Student: This site on FlhD, a flagellar transcriptional regulator from Cupriavidus, mixes acidic side chains, arginines and hydrophobic patches on its helices. How can a nanobody cover the greasy parts while satisfying the charges beside them?

The target is: MTKPGQREDRMEHATPAGTAAEETASDLVGESLREITDLNLSYLLLVQRLMRENEPEALFRLGIERKVGRVLAALTPQQMVALARSNLVLCRFRLEDSMLVAALTGAEPLHALQNMHAAIVMAAQRG

The starting nanobody is: DVQLVESGGGLVQPGGSLRLSCAASESLFSIISLAWYRQGPGEQRELVAVIVSTGLSNYADSVKGRFTISRDNAKNMVYLLMSNLRPEDTAVYYCNRVGSTPWGQGTQVTVSS

A model of the two together, with the target as the first chain:
């Protein structure tokens, strides 16, 4: 049966506005958590691909320590899924909050982003 | 909610190939992560392969090199191409969005001499 609901044409019954609003709010919260999981999985799979291809470059691009990168690269898919479902975005901005806010609220945000990229590169060279 | 329907299972001889399909409802298919799972007789359900919206993927060690997960966002489809099948690949295979419940009915794959 391709679509029983369509074939039966059982229209969804109208629900009270309060109930509909509650279901919509619950759906939005649940969807947000799934979106975080999607983002985390994309991040983790990127880590694994970059680490496999060129570890020093991966560590530089990701801004993570070697021990962390190697642990993440060794995760099984089941372990990655468990980690991704933590309900928290796993990656974060590489710069301190105050530096990031100052750069992005200035007159030329695009130029500030270029400067932040340079700062990240220079900081990585100090290690 | 994305509704997912598995198909393509069947009986195949060891060494054979099979392509499983997972059809998704119209929605946010192109941005979600999808995975194939399997559950053999008397076993717990295990993750077989995962694919994210960009097409990056990973596999359980038991199937690496033999199975390929892919997606066609234009058709809202995810596939699992299984090659060089072994009797231990016998299971019900499920497609699901990572982190979602409930599970579908799955599709039975039987690898037998």
């Amino acid at each position: 049966m391709t679509k029983p609901g369509q074939r039966e044409d059982r229209m969804e019954h109208a629900t009270p506005a309060g109930t509909a609003a509650e279901e919509t709010a619950s759906d939005l919260v649940g969807e947000s958590l799934r979106e975080i999981t999607d983002l985390n999985l994309s991040y983790l799979l990127l880590v694994q691909r970059l680490m496999r291809e060129n570890e020093p470059e991966a560590l530089f691009r990701l801004g993570i320590e070697r021990k962390v990168g190697r642990v993440l690269a060794a995760l099984t898919p089941q372990q990655m899924v468990a980690l991704a479902r933590s309900n928290l975005v796993l990656c974060r901005f590489r710069l301190e909050d105050s530096m990031l806010v100052a750069a992005l609220t200035g007159a030329e945000p695009l130029h500030a982003l270029q400067n932040m990229h340079a700062a990240i590169v220079m900081a990585a060279q100090r290690g | 909610d994305v509704q997912l329907v598995e198909s393509g299972g069947g009986l195949v001889q060891p060494g054979g190939s099979l392509r499983l399909s997972c059809a998704a409802s119209e929605s946010l298919f192109s941005i979600i992560s999808l995975a194939w799972y399997r559950q053999g007789p008397g076993e717990q359900r295990e993750l077989v392969a995962v694919i994210v919206s960009t097409g990056l993927s990973n596999y359980a060690d038991s199937v690496k090199g033999r199975f390929t997960i892919s997606r066609d966002n234009a058709k809202n489809m995810v596939y699992l191409l299984m090659s060089n099948l072994r009797p231990e690949d016998t299971a019900v295979y499920y497609c699901n969005r990572v982190g979602s419940t409930p599970w579908g009915q799955g599709t039975q794959v039987t690898v037998s001499s």

Tutor: We can explore that through predictions, since every structure and outcome here is computed rather than measured. Numbering runs sequentially along each chain, without an antibody scheme. Each edit is made to the best nanobody so far, the parent.

Student: What does p.Leu56Arg do? This CDR2 leucine rests against target Leu45 and Leu46.

Tutor: Predicted affinity falls sharply, and no reliable pose emerges. A charged group probably suits those leucines poorly.

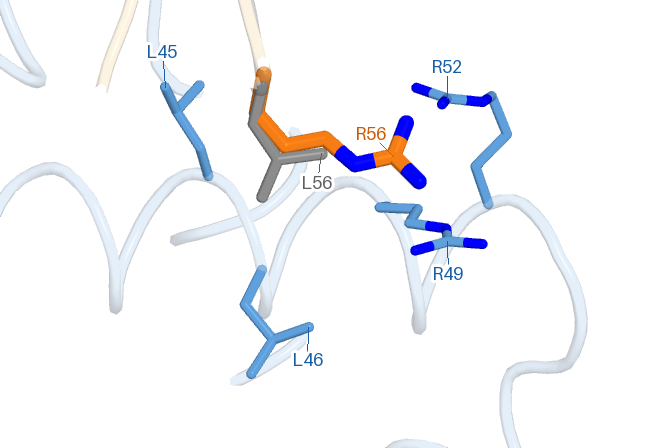
The edit p.Leu56Arg near target Leu45 and Leu46, with the old side chain gray, the new one orange and target residues blue. Throughout, dashed lines are the polar contacts of just the one model drawn; a bond that most other predictions lack is treated as absent in the text.

Student: And p.Leu56Tyr/p.Asn58Trp/p.Tyr59Leu? Besides Leu56's contacts, binder Asn58 touches target Leu45 and Pro77 and hydrogen-bonds to Gln48, while binder Tyr59 grazes that proline.

Tutor: The calculation strongly disfavors it and cannot place the nanobody confidently. Two new aromatics may crowd the patch, but no single edit can be blamed.

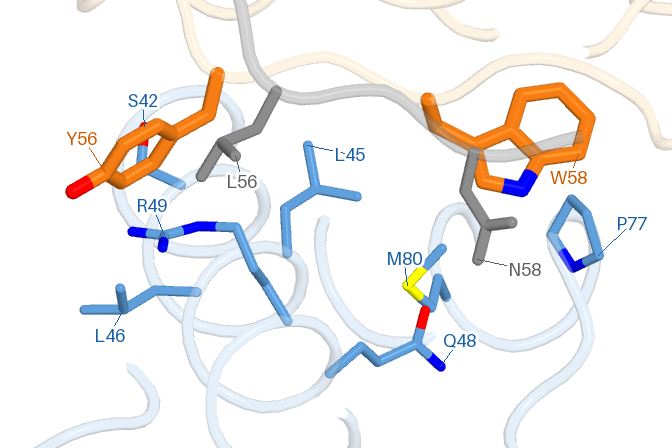
The edits p.Leu56Tyr/p.Asn58Trp near target Leu45, Leu46, Gln48 and Pro77.

Student: What about p.Leu56Val, still hydrophobic beside the two target leucines?

Tutor: It underperforms in silico, again without a dependable pose. Valine is shorter and branches earlier, so reach and shape probably matter too.

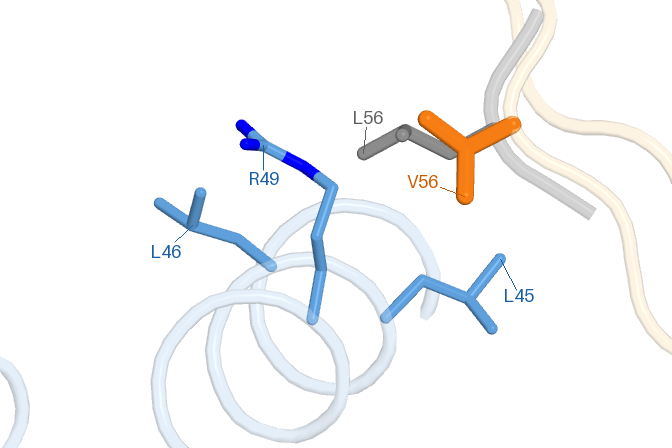
The edit p.Leu56Val beside target Leu45, Leu46 and Arg49.

Student: In CDR3, Arg97 forms salt bridges with target Glu31 and Asp38 and lies against the positive Arg34. What of p.Arg97Asn?

Tutor: It is predicted to boost binding and becomes the parent. Asn97 still touches target Arg34, and binder Leu28, Ile31 and Ile32 gain contacts with target Glu31, Glu35 and Arg34, respectively. Relieved repulsion and closer CDR1 packing seem to outweigh the lost bridges.

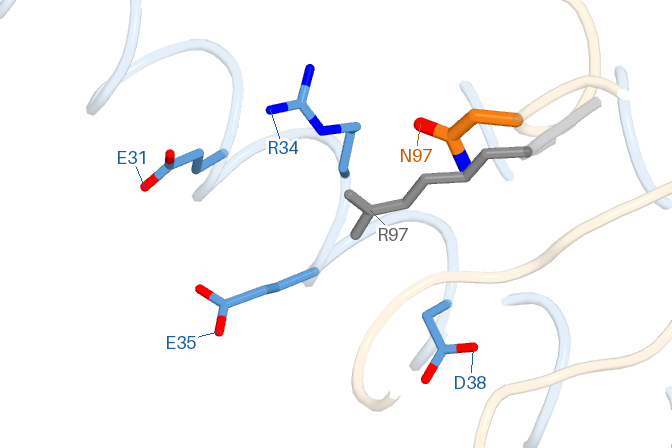
The edit p.Arg97Asn among target Glu31, Arg34, Glu35 and Asp38.

Student: How about p.Ser33Met/p.Leu56Ile/p.Ser100Tyr? Ser33 hydrogen-bonds to target Asp38, Leu56 meets the leucine patch, and Ser100 hydrogen-bonds to target Arg85.

Tutor: It is predicted to be very harmful, leaving no trustworthy pose. Larger residues may disrupt both polar contacts, though the three effects cannot be separated.

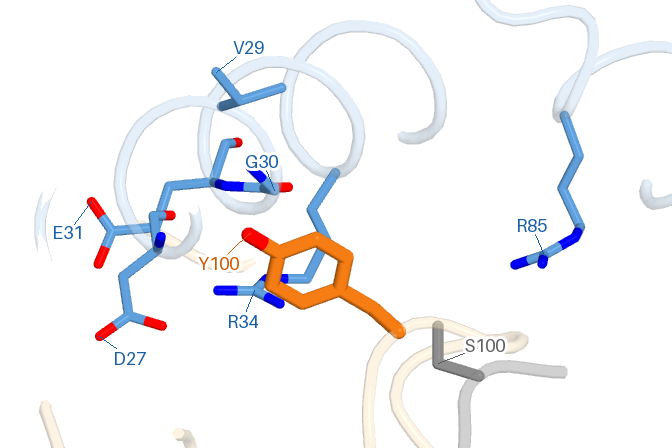
The edit p.Ser100Tyr, overlaid on the parent's pose, near target Arg34 and Arg85.

Student: Binder Ser53 hydrogen-bonds to target Asp38 through backbone and side chain. What happens with p.Ser53Asn?

Tutor: Predicted affinity falls. Asn53 makes no lasting contact, and the three recently gained CDR1 contacts disappear, although binder Ile32 now touches target Asp38. The longer amide probably cannot reproduce serine's geometry.

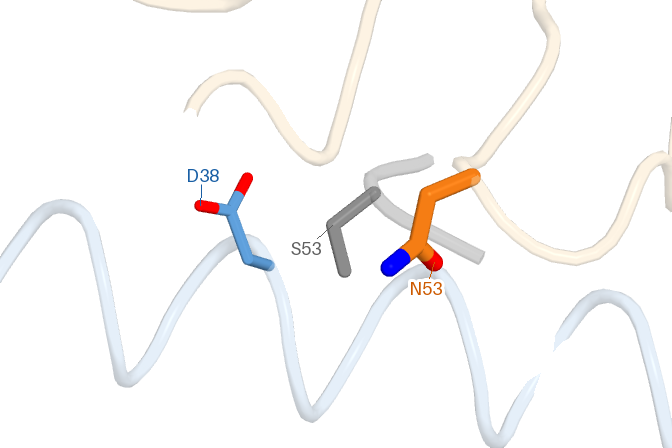
The edit p.Ser53Asn beside target Asp38.

Student: And p.Tyr59Met, where tyrosine only brushes target Pro77?

Tutor: It is predicted to be harmless but no better, so the parent stays. Methionine brushes the proline too, suggesting a peripheral position.

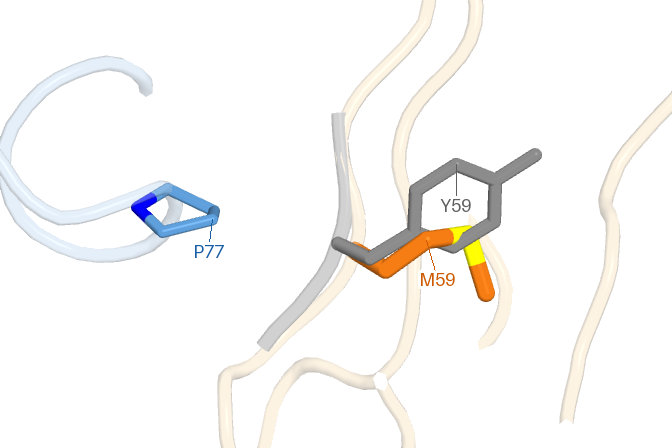
The edit p.Tyr59Met beside target Pro77.

Student: Binder Val52 nestles against target Leu41, Ser42 and Leu45. How does p.Val52Tyr fare?

Tutor: It underperforms badly in silico, with no convincing pose. The ring is probably too large for the space valine fills.

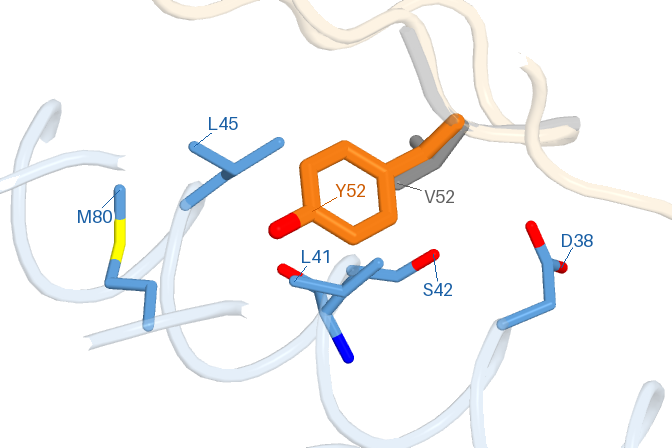
The edit p.Val52Tyr, overlaid on the parent's pose, near target Leu41, Ser42 and Leu45.

Student: What about p.Ser33Gly/p.Leu56Trp/p.Ser100Glu, at the positions contacting target Asp38, the leucine patch and Arg85?

Tutor: Predicted affinity drops steeply, and the pose is uncertain. Glycine removes a hydroxyl and tryptophan adds bulk, either of which could hurt. Glutamate's own effect is unknown.

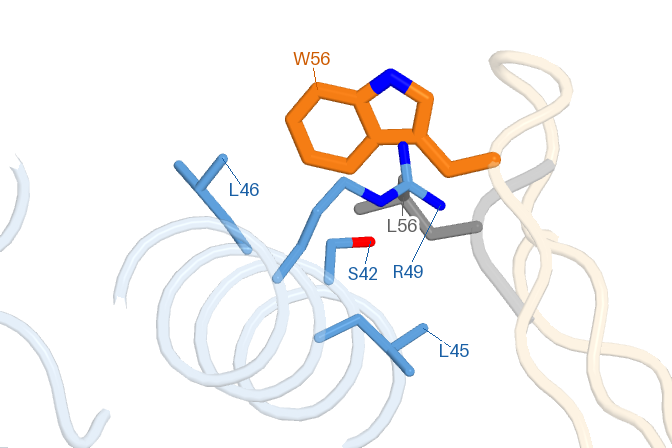
The edit p.Leu56Trp near target Leu45, Leu46 and Arg49.

Student: And p.Ser53Tyr, exchanging the serine bonded to target Asp38 for another hydroxyl-bearing residue?

Tutor: The calculation disfavors it. Tyr53 finds no stable partner, and binder Leu28, Ile31 and Asn58 lose contact with target Glu31, Glu35 and Leu45, respectively. As with asparagine, the polar group probably sits too far from the backbone.

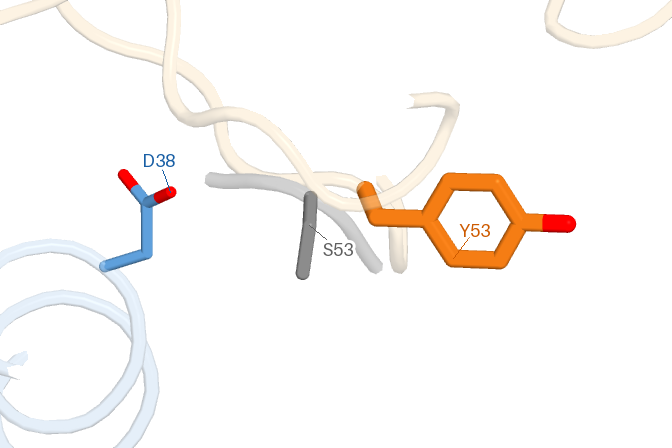
The edit p.Ser53Tyr beside target Asp38.

Student: What does p.Ser33Phe do to the other serine holding target Asp38?

Tutor: It is predicted to diminish binding greatly, and no clear pose remains. Replacing a hydroxyl with a large nonpolar ring probably deprives the carboxylate of a partner.

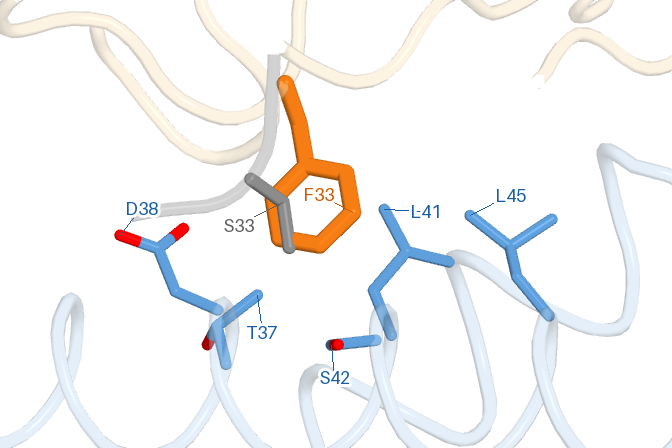
The edit p.Ser33Phe near target Thr37, Asp38 and Leu41.

Student: How about p.Val52Trp, at the valine touching target Leu41, Ser42 and Leu45?

Tutor: It is heavily disfavored by the calculation, without a reliable pose. Both aromatics fare alike here, which suggests a tight size limit.

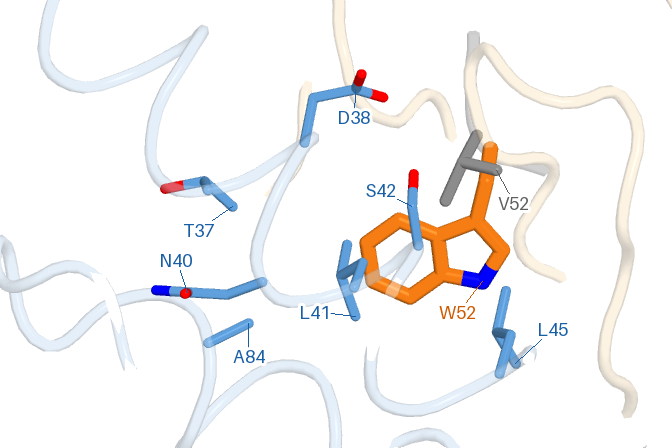
The edit p.Val52Trp, overlaid on the parent's pose, near target Leu41, Ser42 and Leu45.

Student: And p.Ser33Asp, keeping a short polar residue where serine bonds to target Asp38?

Tutor: Predicted affinity plunges, and the nanobody has no settled placement. The two carboxylates probably repel. Like every replacement tried here, aspartate also lacks serine's hydroxyl donor.

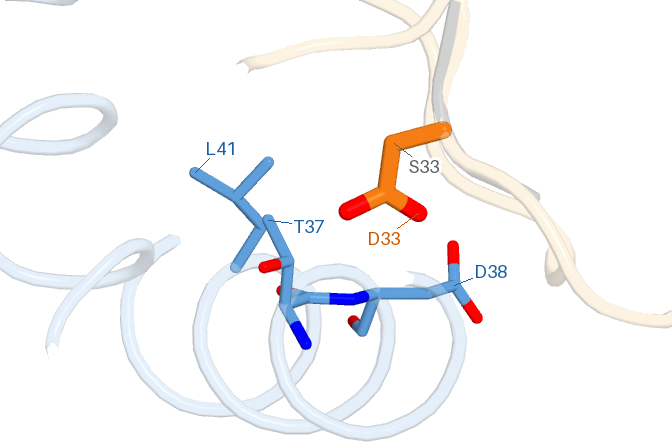
The edit p.Ser33Asp, overlaid on the parent's pose, near target Thr37, Asp38 and Leu41.

Student: Binder Ser100 hydrogen-bonds to target Arg85. What follows from p.Ser100Asn?

Tutor: This design outperforms the parent in silico and replaces it, retaining Asn97. Asn100 also bonds to target Arg85. Its carbonyl may be a better-placed acceptor, but the contacts alone don't explain the gain.

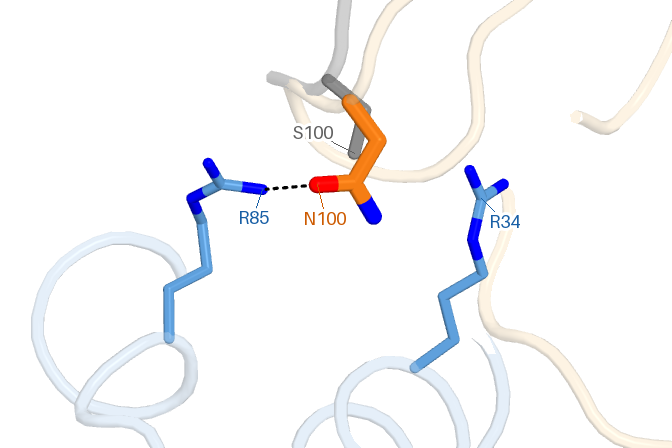
The edit p.Ser100Asn near target Arg34 and Arg85.

Student: What about p.Leu28Arg, where leucine leans on target Glu31?

Tutor: Predicted affinity is essentially unchanged, so leucine stays. Arg28 forms salt bridges with target Glu31 and Glu35, but the cost of stripping water from these charges may cancel the benefit.

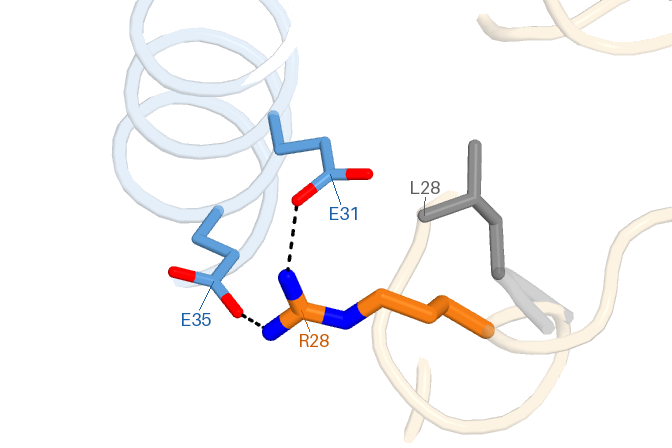
The edit p.Leu28Arg near target Glu31 and Glu35.

Student: Binder Val98 touches target Leu41 and Val81, with a backbone hydrogen bond to Arg85. How does p.Val98Glu do?

Tutor: It is predicted to be severely harmful, with no credible pose. Despite the nearby arginine, it probably forces a charge against a hydrophobic surface.

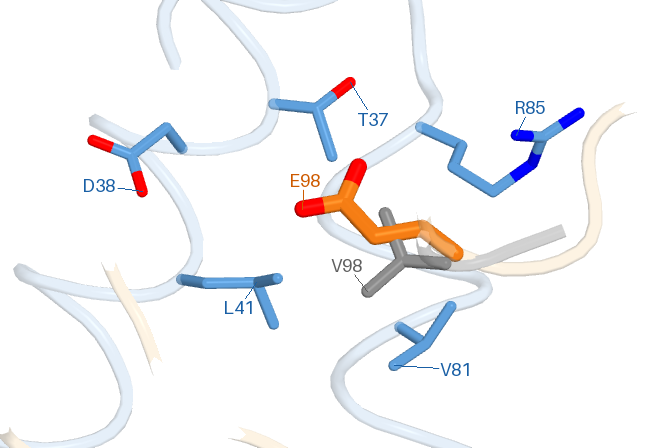
The edit p.Val98Glu, overlaid on the parent's pose, near target Leu41, Val81 and Arg85.

Student: And p.Ile31Arg/p.Thr54Ser/p.Asn58Ser? Ile31 touches target Glu35, and Thr54 skims target Ser42. Asn58 contacts target Leu45, Pro77 and Met80 and hydrogen-bonds to Gln48.

Tutor: The combination is favored by the calculation and becomes the parent. Arg31 keeps touching target Glu35 and adds a salt bridge, Ser54 has no consistent contact, and Ser58 retains only target Pro77. Binder Leu47 shifts from target Val81 to Pro77, while binder Ile32 and Val98 lose target Arg34 and Leu41, respectively. The bridge may contribute, but no design isolates it.

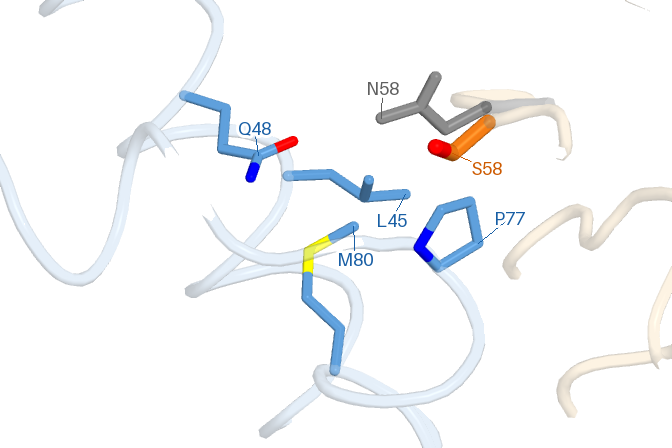
The edit p.Asn58Ser near target Leu45, Gln48, Pro77 and Met80.

Student: Which design is best overall?

Tutor: The one carrying p.Ile31Arg/p.Thr54Ser/p.Asn58Ser/p.Arg97Asn/p.Ser100Asn. It far outperforms the start in silico, although confidence in its predicted interface is moderate.

Its sequence is: DVQLVESGGGLVQPGGSLRLSCAASESLFSRISLAWYRQGPGEQRELVAVIVSSGLSSYADSVKGRFTISRDNAKNMVYLLMSNLRPEDTAVYYCNNVGNTPWGQGTQVTVSS

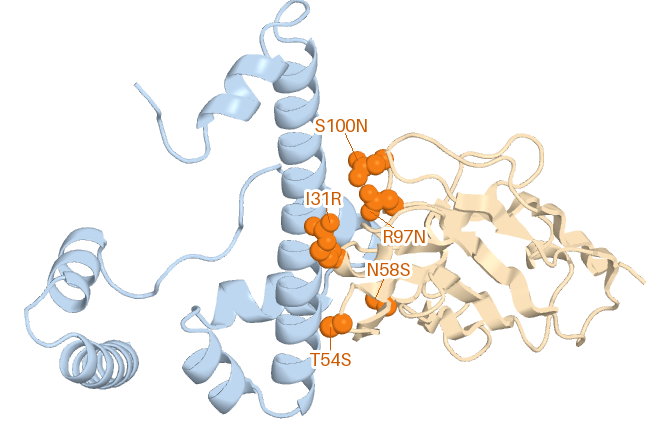
The whole final complex, with FlhD pale blue, the nanobody pale orange and side chains that differ from the start as orange spheres.

Student: So what does this target want from a binder?

Tutor: The predictions favor small hydrogen-bond donors, binder Ser33 and Ser53, around target Asp38. They also favor modest aliphatic side chains on the hydrophobic patches: binder Val52 on target Leu41 and Leu45, Leu56 on target Leu45, and Val98 on target Val81.

Near the target's arginines, neutral amides are preferred, with binder Asn97 and Asn100 hydrogen-bonding to target Arg34 and Arg85 in the final model. Binder Asp1 also pairs with target Arg34, though no edit tests it. Binder Arg31 opposite target Glu35 belongs to a favored combination, but extra salt bridges do not guarantee a predicted gain.

The predictions argue against aromatics at binder positions 33, 52 and 53, charges such as Asp33, Arg56 and Glu98, shortening Leu56, and placing an arginine against the target's Arg34.